Q: How does a binder grip a surface that mixes small nonpolar side chains and exposed backbone with charged lysine, arginine and glutamate? The target is a HIRAN domain-containing protein from Sporomusaceae, and the binder is a nanobody, numbered sequentially along its chain.

Target: MLKSIAMTLSNSLVKHGLPRPQALKRAWAMAKQGQFNAKAVGVTFGLRQTALMRLKKYSKEVITILLVHEPNQYDKNAVAVKVSVNRGRAFTIGYLPKLTASLWGRLVDKQKAAAKIVKITGGNGKNLGINFKLQLVA

Starting nanobody: EVQLVESGGGLVQAGGSLGLSCSASGLTSRIFEMGWYRQAPGKQREFVARIFTFGDANYADTVKGRFTISRDNAKNTVYLQMNSLKPEDTAVYYCSSLTVSGKYYWGQGTLVTVSS

Backbone model:
């Protein structure tokens, strides 16, 4: 369970410049923690603010977050954050932050990470956002 | 092929209780969560309850305190215990699962009728 996640995280940390022993120690600590707070970025692009405004009207319990590894020419680790209401058609609401995606992208690709919504943030003159927990799944 | 099979639906008097179950088979990815949705005649399908593989559960406000969702991860099975049933709980109840790969699946539904 945790070994596969820890090895994947360790390899990602080595790619970020940590020596193998430190990467392994940190990777095991992360694997044991299991849950991490996150926010989507890129939430102001296109129709995403309109989509967040509509999402804010729903109870969080009907909102599903899907993580999709979407490498592109700007970020080979990019992870799209998609949302669905009542398991309807998914809509891209943003992306994982670059550093988060660089650590979590391989776990998403290996089907070892998922997300649970926490809340829609913002409003009253501020841009809307979406907070969620990243969940390791072995 | 993935199959979700519901059971336990039927006719029950208001104030009564009913238990639903749903078993998943044919999955190629691990279940992240399973849950129940319902659709009454002339209404849109609505969320009832869900349970994550790690045990956390969520409920619609309309069923909190009356319904309890539980799971058997080894059997890929989810249960819905419905107590203190009301006529407005009458609906087709659909099981749904979300896998870690981000795919969701639906059962064919089981009818629950709550008579006055």
């Amino acid at each position: 369970m945790l070994k596969s996640i820890a090895m994947t995280l360790s390899n990602s940390l080595v790619k970020h410049g940590l020596p193998r022993p430190q990467a392994l120690k940190r990777a095991w600590a992360m694997a044991k923690q299991g849950q991490f707070n996150a926010k989507a970025v890129g939430v102001t692009f296109g129709l995403r603010q309109t989509a967040l405004m509509r999402l804010k009207k729903y109870s969080k319990e009907v909102i599903t977050i899907l993580l999709v590894h979407e490498p592109n020419q700007y970020d080979k680790n990019a992870v799209a954050v998609k949302v669905s209401v009542n398991r309807g058609r998914a809509f891209t609401i943003g992306y994982l932050p670059k550093l988060t995606a660089s650590l979590w992208g391989r776990l998403v690709d290996k089907q070892k990470a998922a997300a649970k919504i926490v809340k829609i943030t913002g409003g009253n003159g501020k841009n809307l956002g979406i907070n969620f927990k990243l969940q390791l799944v072995a | 092929e993935v199959q979700l099979v519901e059971s336990g639906g039927g006719l029950v008097q208001a104030g009564g209780s009913l238990g639903l179950s749903c078993s998943a088979s044919g999955l190629t990815s691990r279940i992240f969560e399973m849950g129940w949705y319902r659709q009454a005649p002339g209404k849109q399908r609505e969320f009832v309850a869900r349970i994550f593989t790690f045990g956390d559960a969520n409920y619609a406000d309309t069923v909190k305190g009356r319904f309890t969702i539980s799971r058997d991860n080894a059997k890929n099975t989810v249960y819905l215990q419905m107590n203190s049933l009301k006529p407005e709980d009458t609906a087709v109840y659909y099981c749904s699962s979300l896998t870690v790969s981000g795919k969701y699946y639906w059962g064919q539904g089981t009818l629950v009728t709550v008579s006055s």

A: It has to cover the nonpolar patches while giving partners to the polar groups it buries. All structures and outcomes here are computed predictions, unverified by measurement. Each mutant is compared with the baseline, the best design so far.

Q: Is a gain, a loss or no change predicted from leucine in place of Phe52 with valine in place of Ser101?

A: A loss. In the baseline, Phe52 in CDR2 rests against the target's Lys116, and Ser101 in CDR3 against its Gln111. The mutant has no reliable pose. Leucine may cover the lysine's carbon chain less well than a ring, but either mutation could be responsible.

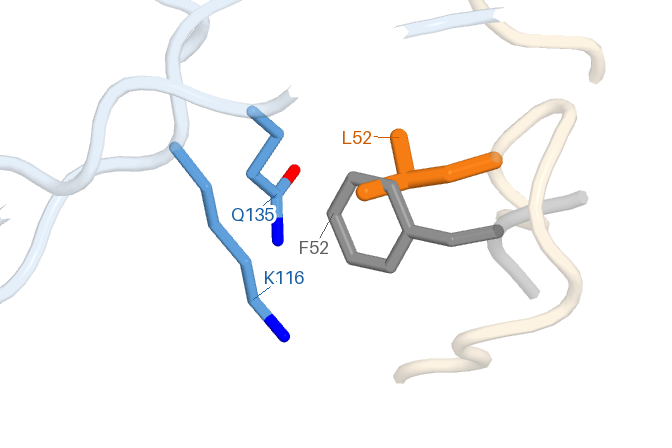
Leucine in place of Phe52, with the old side chain gray, the new one orange, and the target's Lys116 and Gln135 blue. Here and below, any dashes link polar atoms that lie close in one sampled model; the text follows the consensus of the predictions, so the two can differ.

Q: Is aspartate in place of Tyr104 predicted to strengthen or weaken binding?

A: To weaken it. This CDR3 tyrosine lies against the target's Leu66 and Arg87 and hydrogen-bonds to its Ser84. The mutant cannot be placed with confidence, but the ring's surface probably matters more than a negative charge near the arginine.

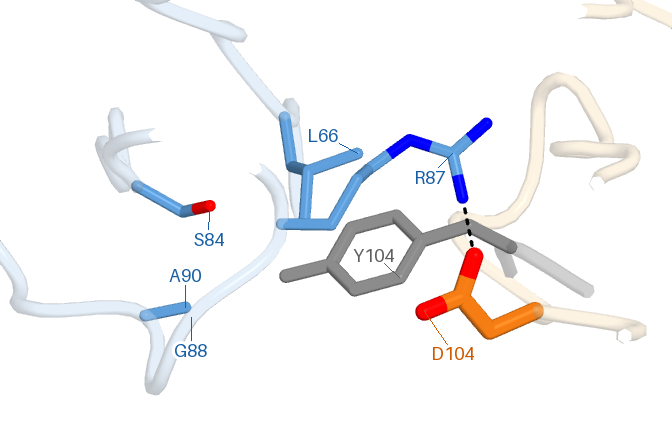
Aspartate in place of Tyr104, near the target's Leu66, Ser84 and Arg87.

Q: Should I expect tyrosine in place of Arg30 with histidine in place of Tyr104 to boost binding?

A: No, expect a decline. Arg30 in CDR1 touches the target's Val137 and Ala138 and hydrogen-bonds to the latter's backbone. Histidine offers a smaller, more polar ring at 104. Either change might hurt, and the mutant's pose is too uncertain to say more.

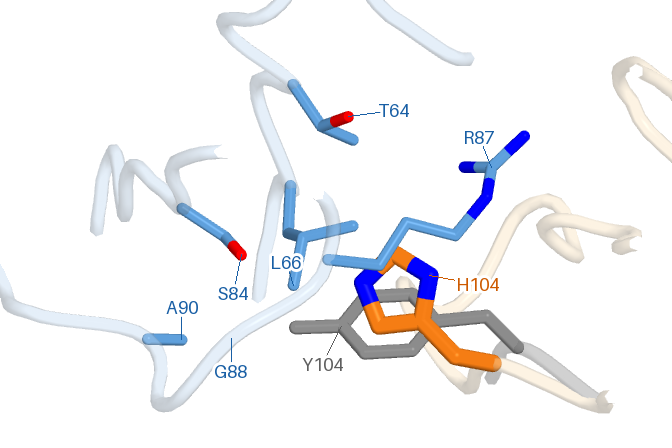
Histidine in place of Tyr104, overlaid on the earlier design's pose near the target's Leu66, Ser84 and Arg87.

Q: Is the interaction likely to be reinforced by leucine in place of Arg50 with glycine in place of Ser101?

A: No, likely undermined. Arg50 in CDR2 lies against the target's Glu61. Leucine removes a positive charge beside that acid, while glycine may loosen CDR3. No dependable pose emerges, and the two effects cannot be separated.

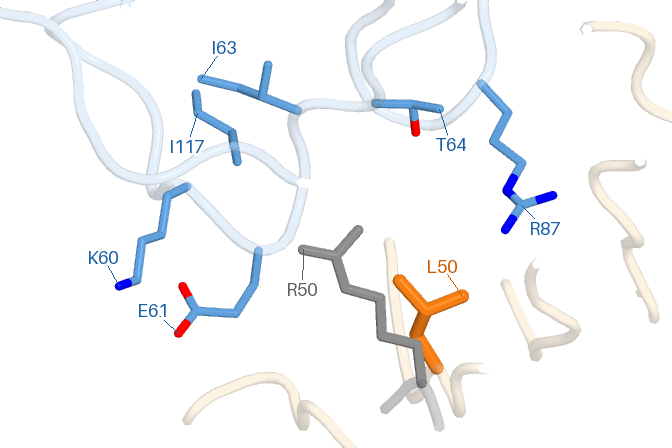
Leucine in place of Arg50, near the target's Lys60, Glu61 and Ile63.

Q: With serine in place of Asn58, is the nanobody predicted to bind more tightly or more loosely?

A: Neither; predicted affinity roughly matches the baseline. Asn58 in CDR2 touches the target's Glu61, and serine hydrogen-bonds to it instead. The new bond may merely replace one with water. The starting design remains the baseline.

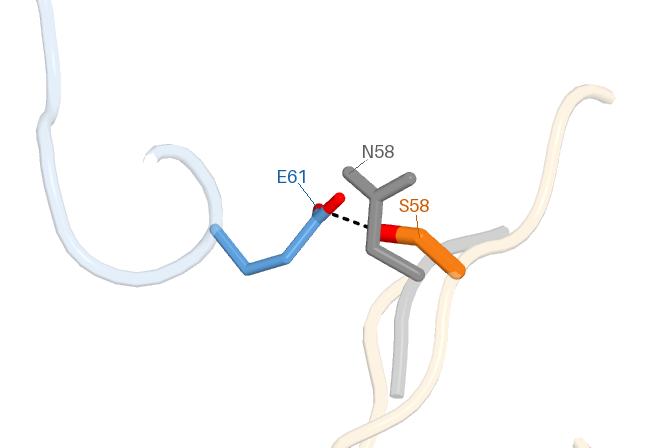
Serine in place of Asn58, beside the target's Glu61.

Q: What is predicted for methionine in place of Phe32 with threonine in place of Val100: gain, loss or no change?

A: Essentially no change. Phe32 in CDR1 covers the target's Ala114, Ala115, Gln135 and Val137, whereas methionine reaches only Ala114. In CDR3, threonine gives up valine's contacts with the target's Lys112 and Ala113 but hydrogen-bonds to its Gln111 backbone. The binder's Arg30 also reaches the target's Lys112, and Arg50 bonds to the target backbone at Lys60 and Ile63. Gains may offset losses, and neither mutation is kept.

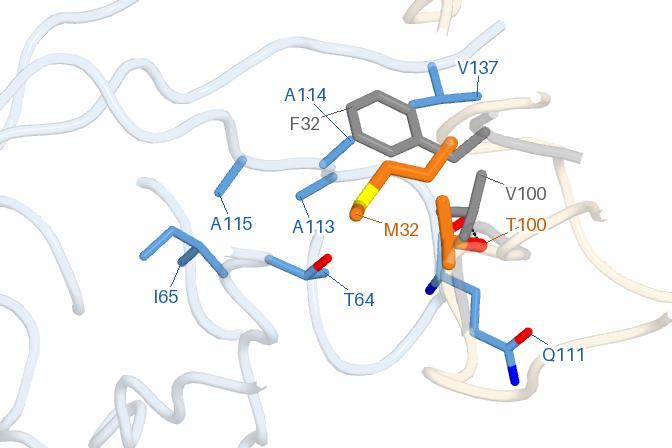
Threonine in place of Val100 and methionine in place of Phe32, near the target's Gln111, Ala114 and Val137.

Q: Does isoleucine in place of Phe54 strengthen or weaken predicted binding?

A: It strengthens it, and becomes the baseline. Phe54 in CDR2 touches the target's Gln135 and Val137, while isoleucine keeps only Gln135. The binder's Arg50 gains backbone bonds to the target's Lys60 and Ile63. A smaller side chain may let the nanobody settle better, but those bonds also appear in the previous mutant without a gain, so the contacts do not fully explain this.

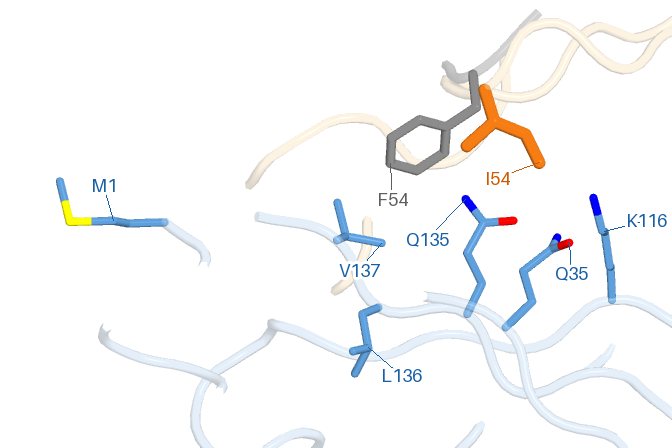
Isoleucine in place of Phe54, near the target's Gln135 and Val137.

Q: Should I expect a boost from tryptophan in place of Phe32?

A: Yes, a large boost is likely, and this mutation is carried forward too. Tryptophan keeps the ring's contacts with the target's Ala114, Ala115, Gln135 and Val137, and adds a hydrogen bond to the Ala115 backbone. Indole probably suits this strand because it covers small nonpolar residues while offering an NH that phenylalanine lacks. That apparently outweighs lost contacts between position 32 and the target's Lys116, Val100 and its Lys112, and Tyr104 and its Leu66.

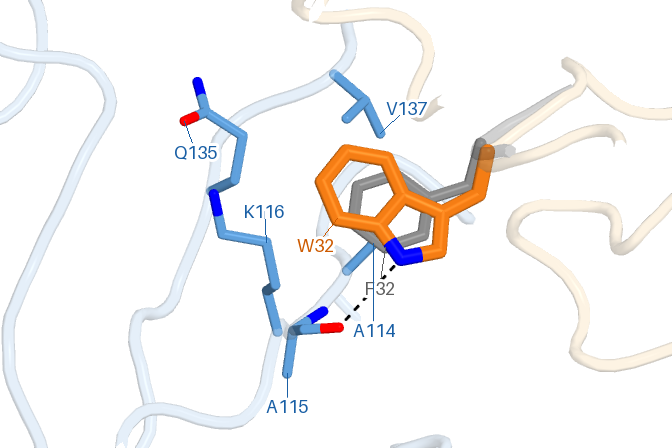
Tryptophan in place of Phe32, near the target's Ala114, Ala115, Gln135 and Val137.

Q: Are threonine in place of Ile54 and aspartate in place of Ser97 likely to reinforce the interaction?

A: No, likely to undermine it badly, and the pose is unreliable. Threonine puts a hydroxyl where isoleucine meets the target's Gln135. Ser97 in CDR3 only grazes the target's Arg87, so aspartate may add a charge with no well-placed partner. Either could be the cause.

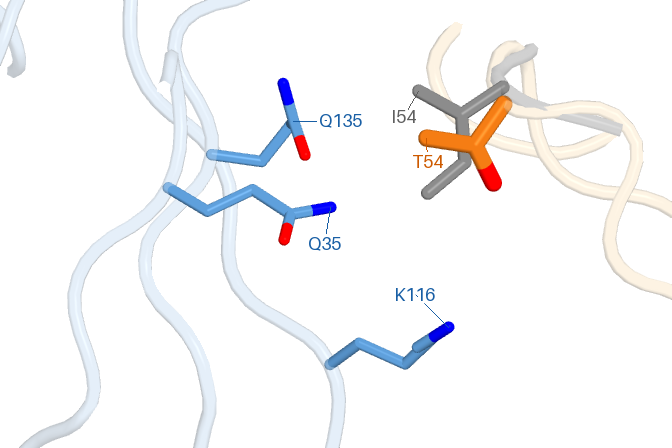
Threonine in place of Ile54, overlaid on the earlier design's pose near the target's Gln35, Lys116 and Gln135.

Q: Does lysine in place of Arg50 make a tighter or a looser binder in the predictions?

A: Neither, so arginine stays. It hydrogen-bonds to the target backbone at Lys60, Glu61 and Ile63, while lysine keeps only the Glu61 bond, and the binder's Arg30 picks up the target's Val137. Positive charge may matter more here than the full bonding network.

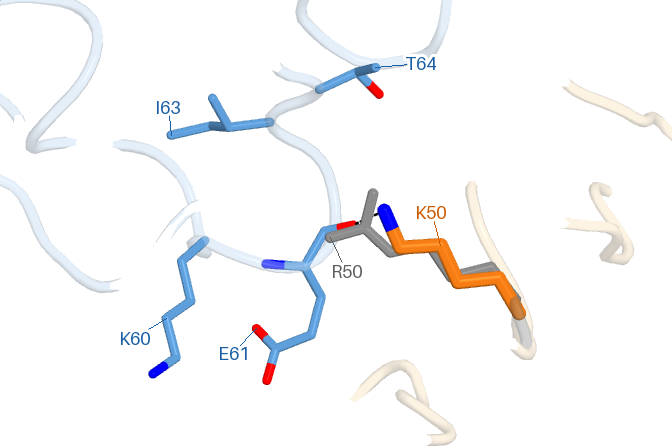
Lysine in place of Arg50, near the target's Lys60, Glu61 and Ile63.

Q: Gain, loss or no change from threonine in place of Ser97 with phenylalanine in place of Tyr104?

A: A predicted gain, and both join the baseline. Threonine, like serine, only brushes the target's Arg87. Phenylalanine gives up the hydrogen bond to the target's Ser84 but lies against its Thr64, Leu66, Ser84 and Arg87. Losing the hydroxyl may let the ring sit more snugly, although threonine could also contribute by steadying the loop.

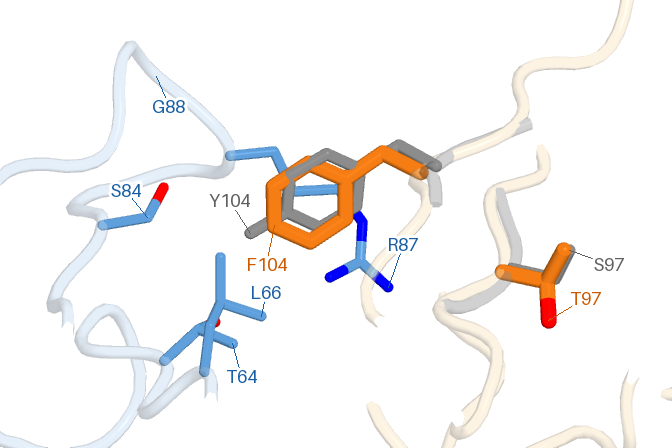
Phenylalanine in place of Tyr104 and threonine in place of Ser97, near the target's Thr64, Leu66, Ser84 and Arg87.

Q: Are valine in place of Ser29 and phenylalanine in place of Gly102 predicted to strengthen or weaken binding?

A: To weaken it greatly, with no trustworthy pose. Valine cannot make the hydrogen bond from Ser29 in CDR1 to the target's Gln111. Gly102 sits at the fringe of the target's Leu66, where a ring might crowd the interface or distort CDR3. Neither effect is isolated.

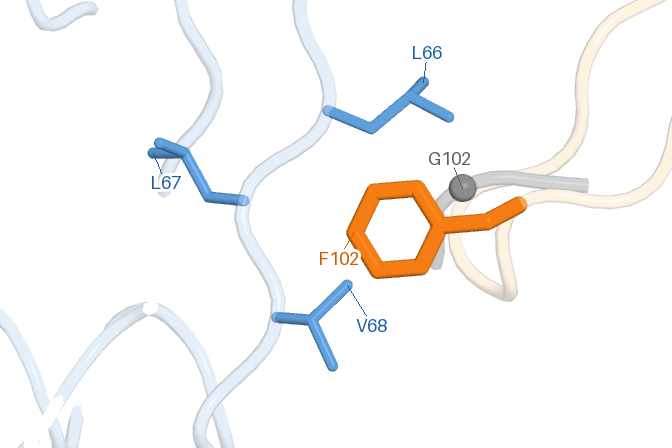
Phenylalanine in place of Gly102, near the target's Leu66, Leu67 and Val68.

Q: Should I expect glutamate in place of Asp56 with tyrosine in place of Phe104 to boost binding?

A: No, expect a decline. Glutamate preserves the CDR2 salt bridge to the target's Lys116 and adds contact with it. Tyrosine regains the bond to the target's Ser84 but loses its Thr64. This fits a preference for phenylalanine, though the longer, more flexible acid may carry its own cost.

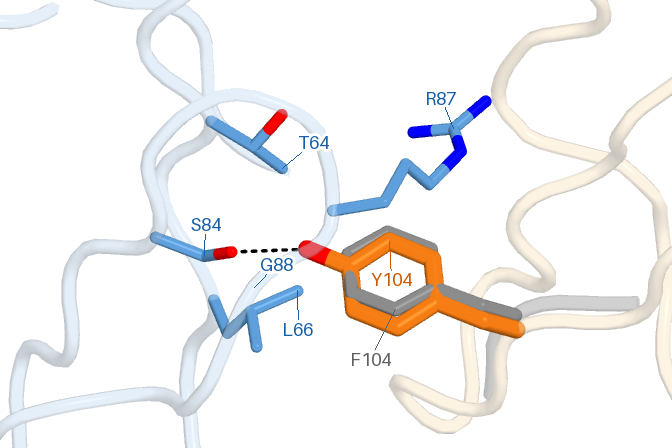
Tyrosine in place of Phe104, near the target's Thr64, Leu66, Ser84 and Arg87.

Q: On the present baseline, is lysine in place of Arg50 likely to reinforce the interaction?

A: No, likely to leave it as is. Again only the bond to the target's Glu61 backbone survives, suggesting that the others are dispensable. Arginine is retained.

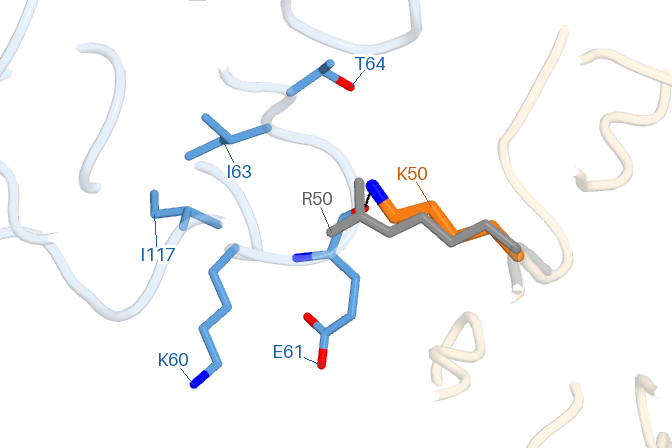
Lysine in place of Arg50, beside the target's Lys60, Glu61, Ile63 and Thr64.

Q: Is predicted binding tighter or looser with asparagine in place of Trp32?

A: Far looser. Asparagine touches only the target's Ala114, losing the Ala115 backbone bond and the cover over Gln135 and Val137. The binder's Arg30 gains the target's Val137, while Ser101 loses its Gln111. Asparagine can donate hydrogen bonds, but probably lacks the reach and nonpolar surface to replace indole.

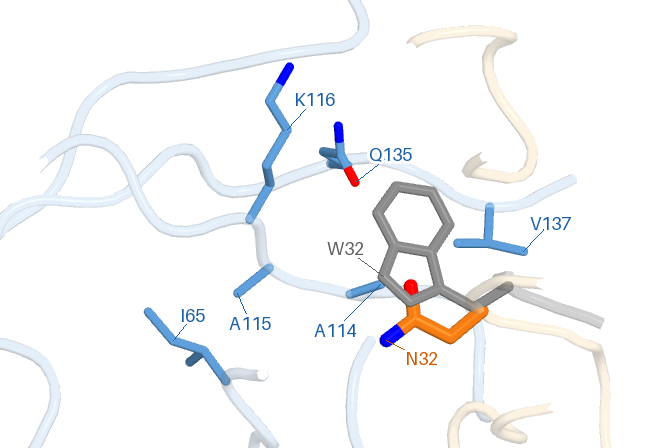
Asparagine in place of Trp32, near the target's Ala114, Ala115, Gln135 and Val137.

Q: Which design is best overall?

A: The one carrying Trp32, Ile54, Thr97 and Phe104. Its interface is modelled with confidence, and it is predicted to bind far better than the start.

Final nanobody: EVQLVESGGGLVQAGGSLGLSCSASGLTSRIWEMGWYRQAPGKQREFVARIFTIGDANYADTVKGRFTISRDNAKNTVYLQMNSLKPEDTAVYYCSTLTVSGKFYWGQGTLVTVSS

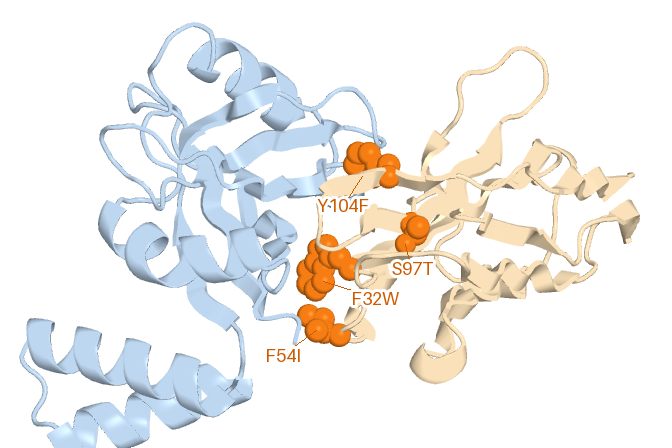
The final complex, with the target pale blue, the binder pale orange and the side chains that differ from the start as orange spheres.

Q: What does this target want from a binder?

A: The predictions favor tryptophan at 32, covering the target's strand at Ala114 and Ala115 and bonding to its backbone. They favor isoleucine over phenylalanine at 54 and, alongside Thr97, phenylalanine at 104 against the target's Thr64, Leu66 and Arg87. Position 50 accepts either arginine or lysine near the target's Glu61, and 58 either asparagine or serine.

The favored design also keeps salt bridges from Asp56 to the target's Lys116 and from Glu33 to its Arg87, which the framework's Tyr37 and Trp106 also touch, though none of these is tested alone.

The predictions argue against asparagine at 32 and aspartate at 104. Leucine at 50 or 52, threonine at 54, aspartate at 97, valine at 29 and bulk at 102 are also suspect, but each appears only alongside another mutation.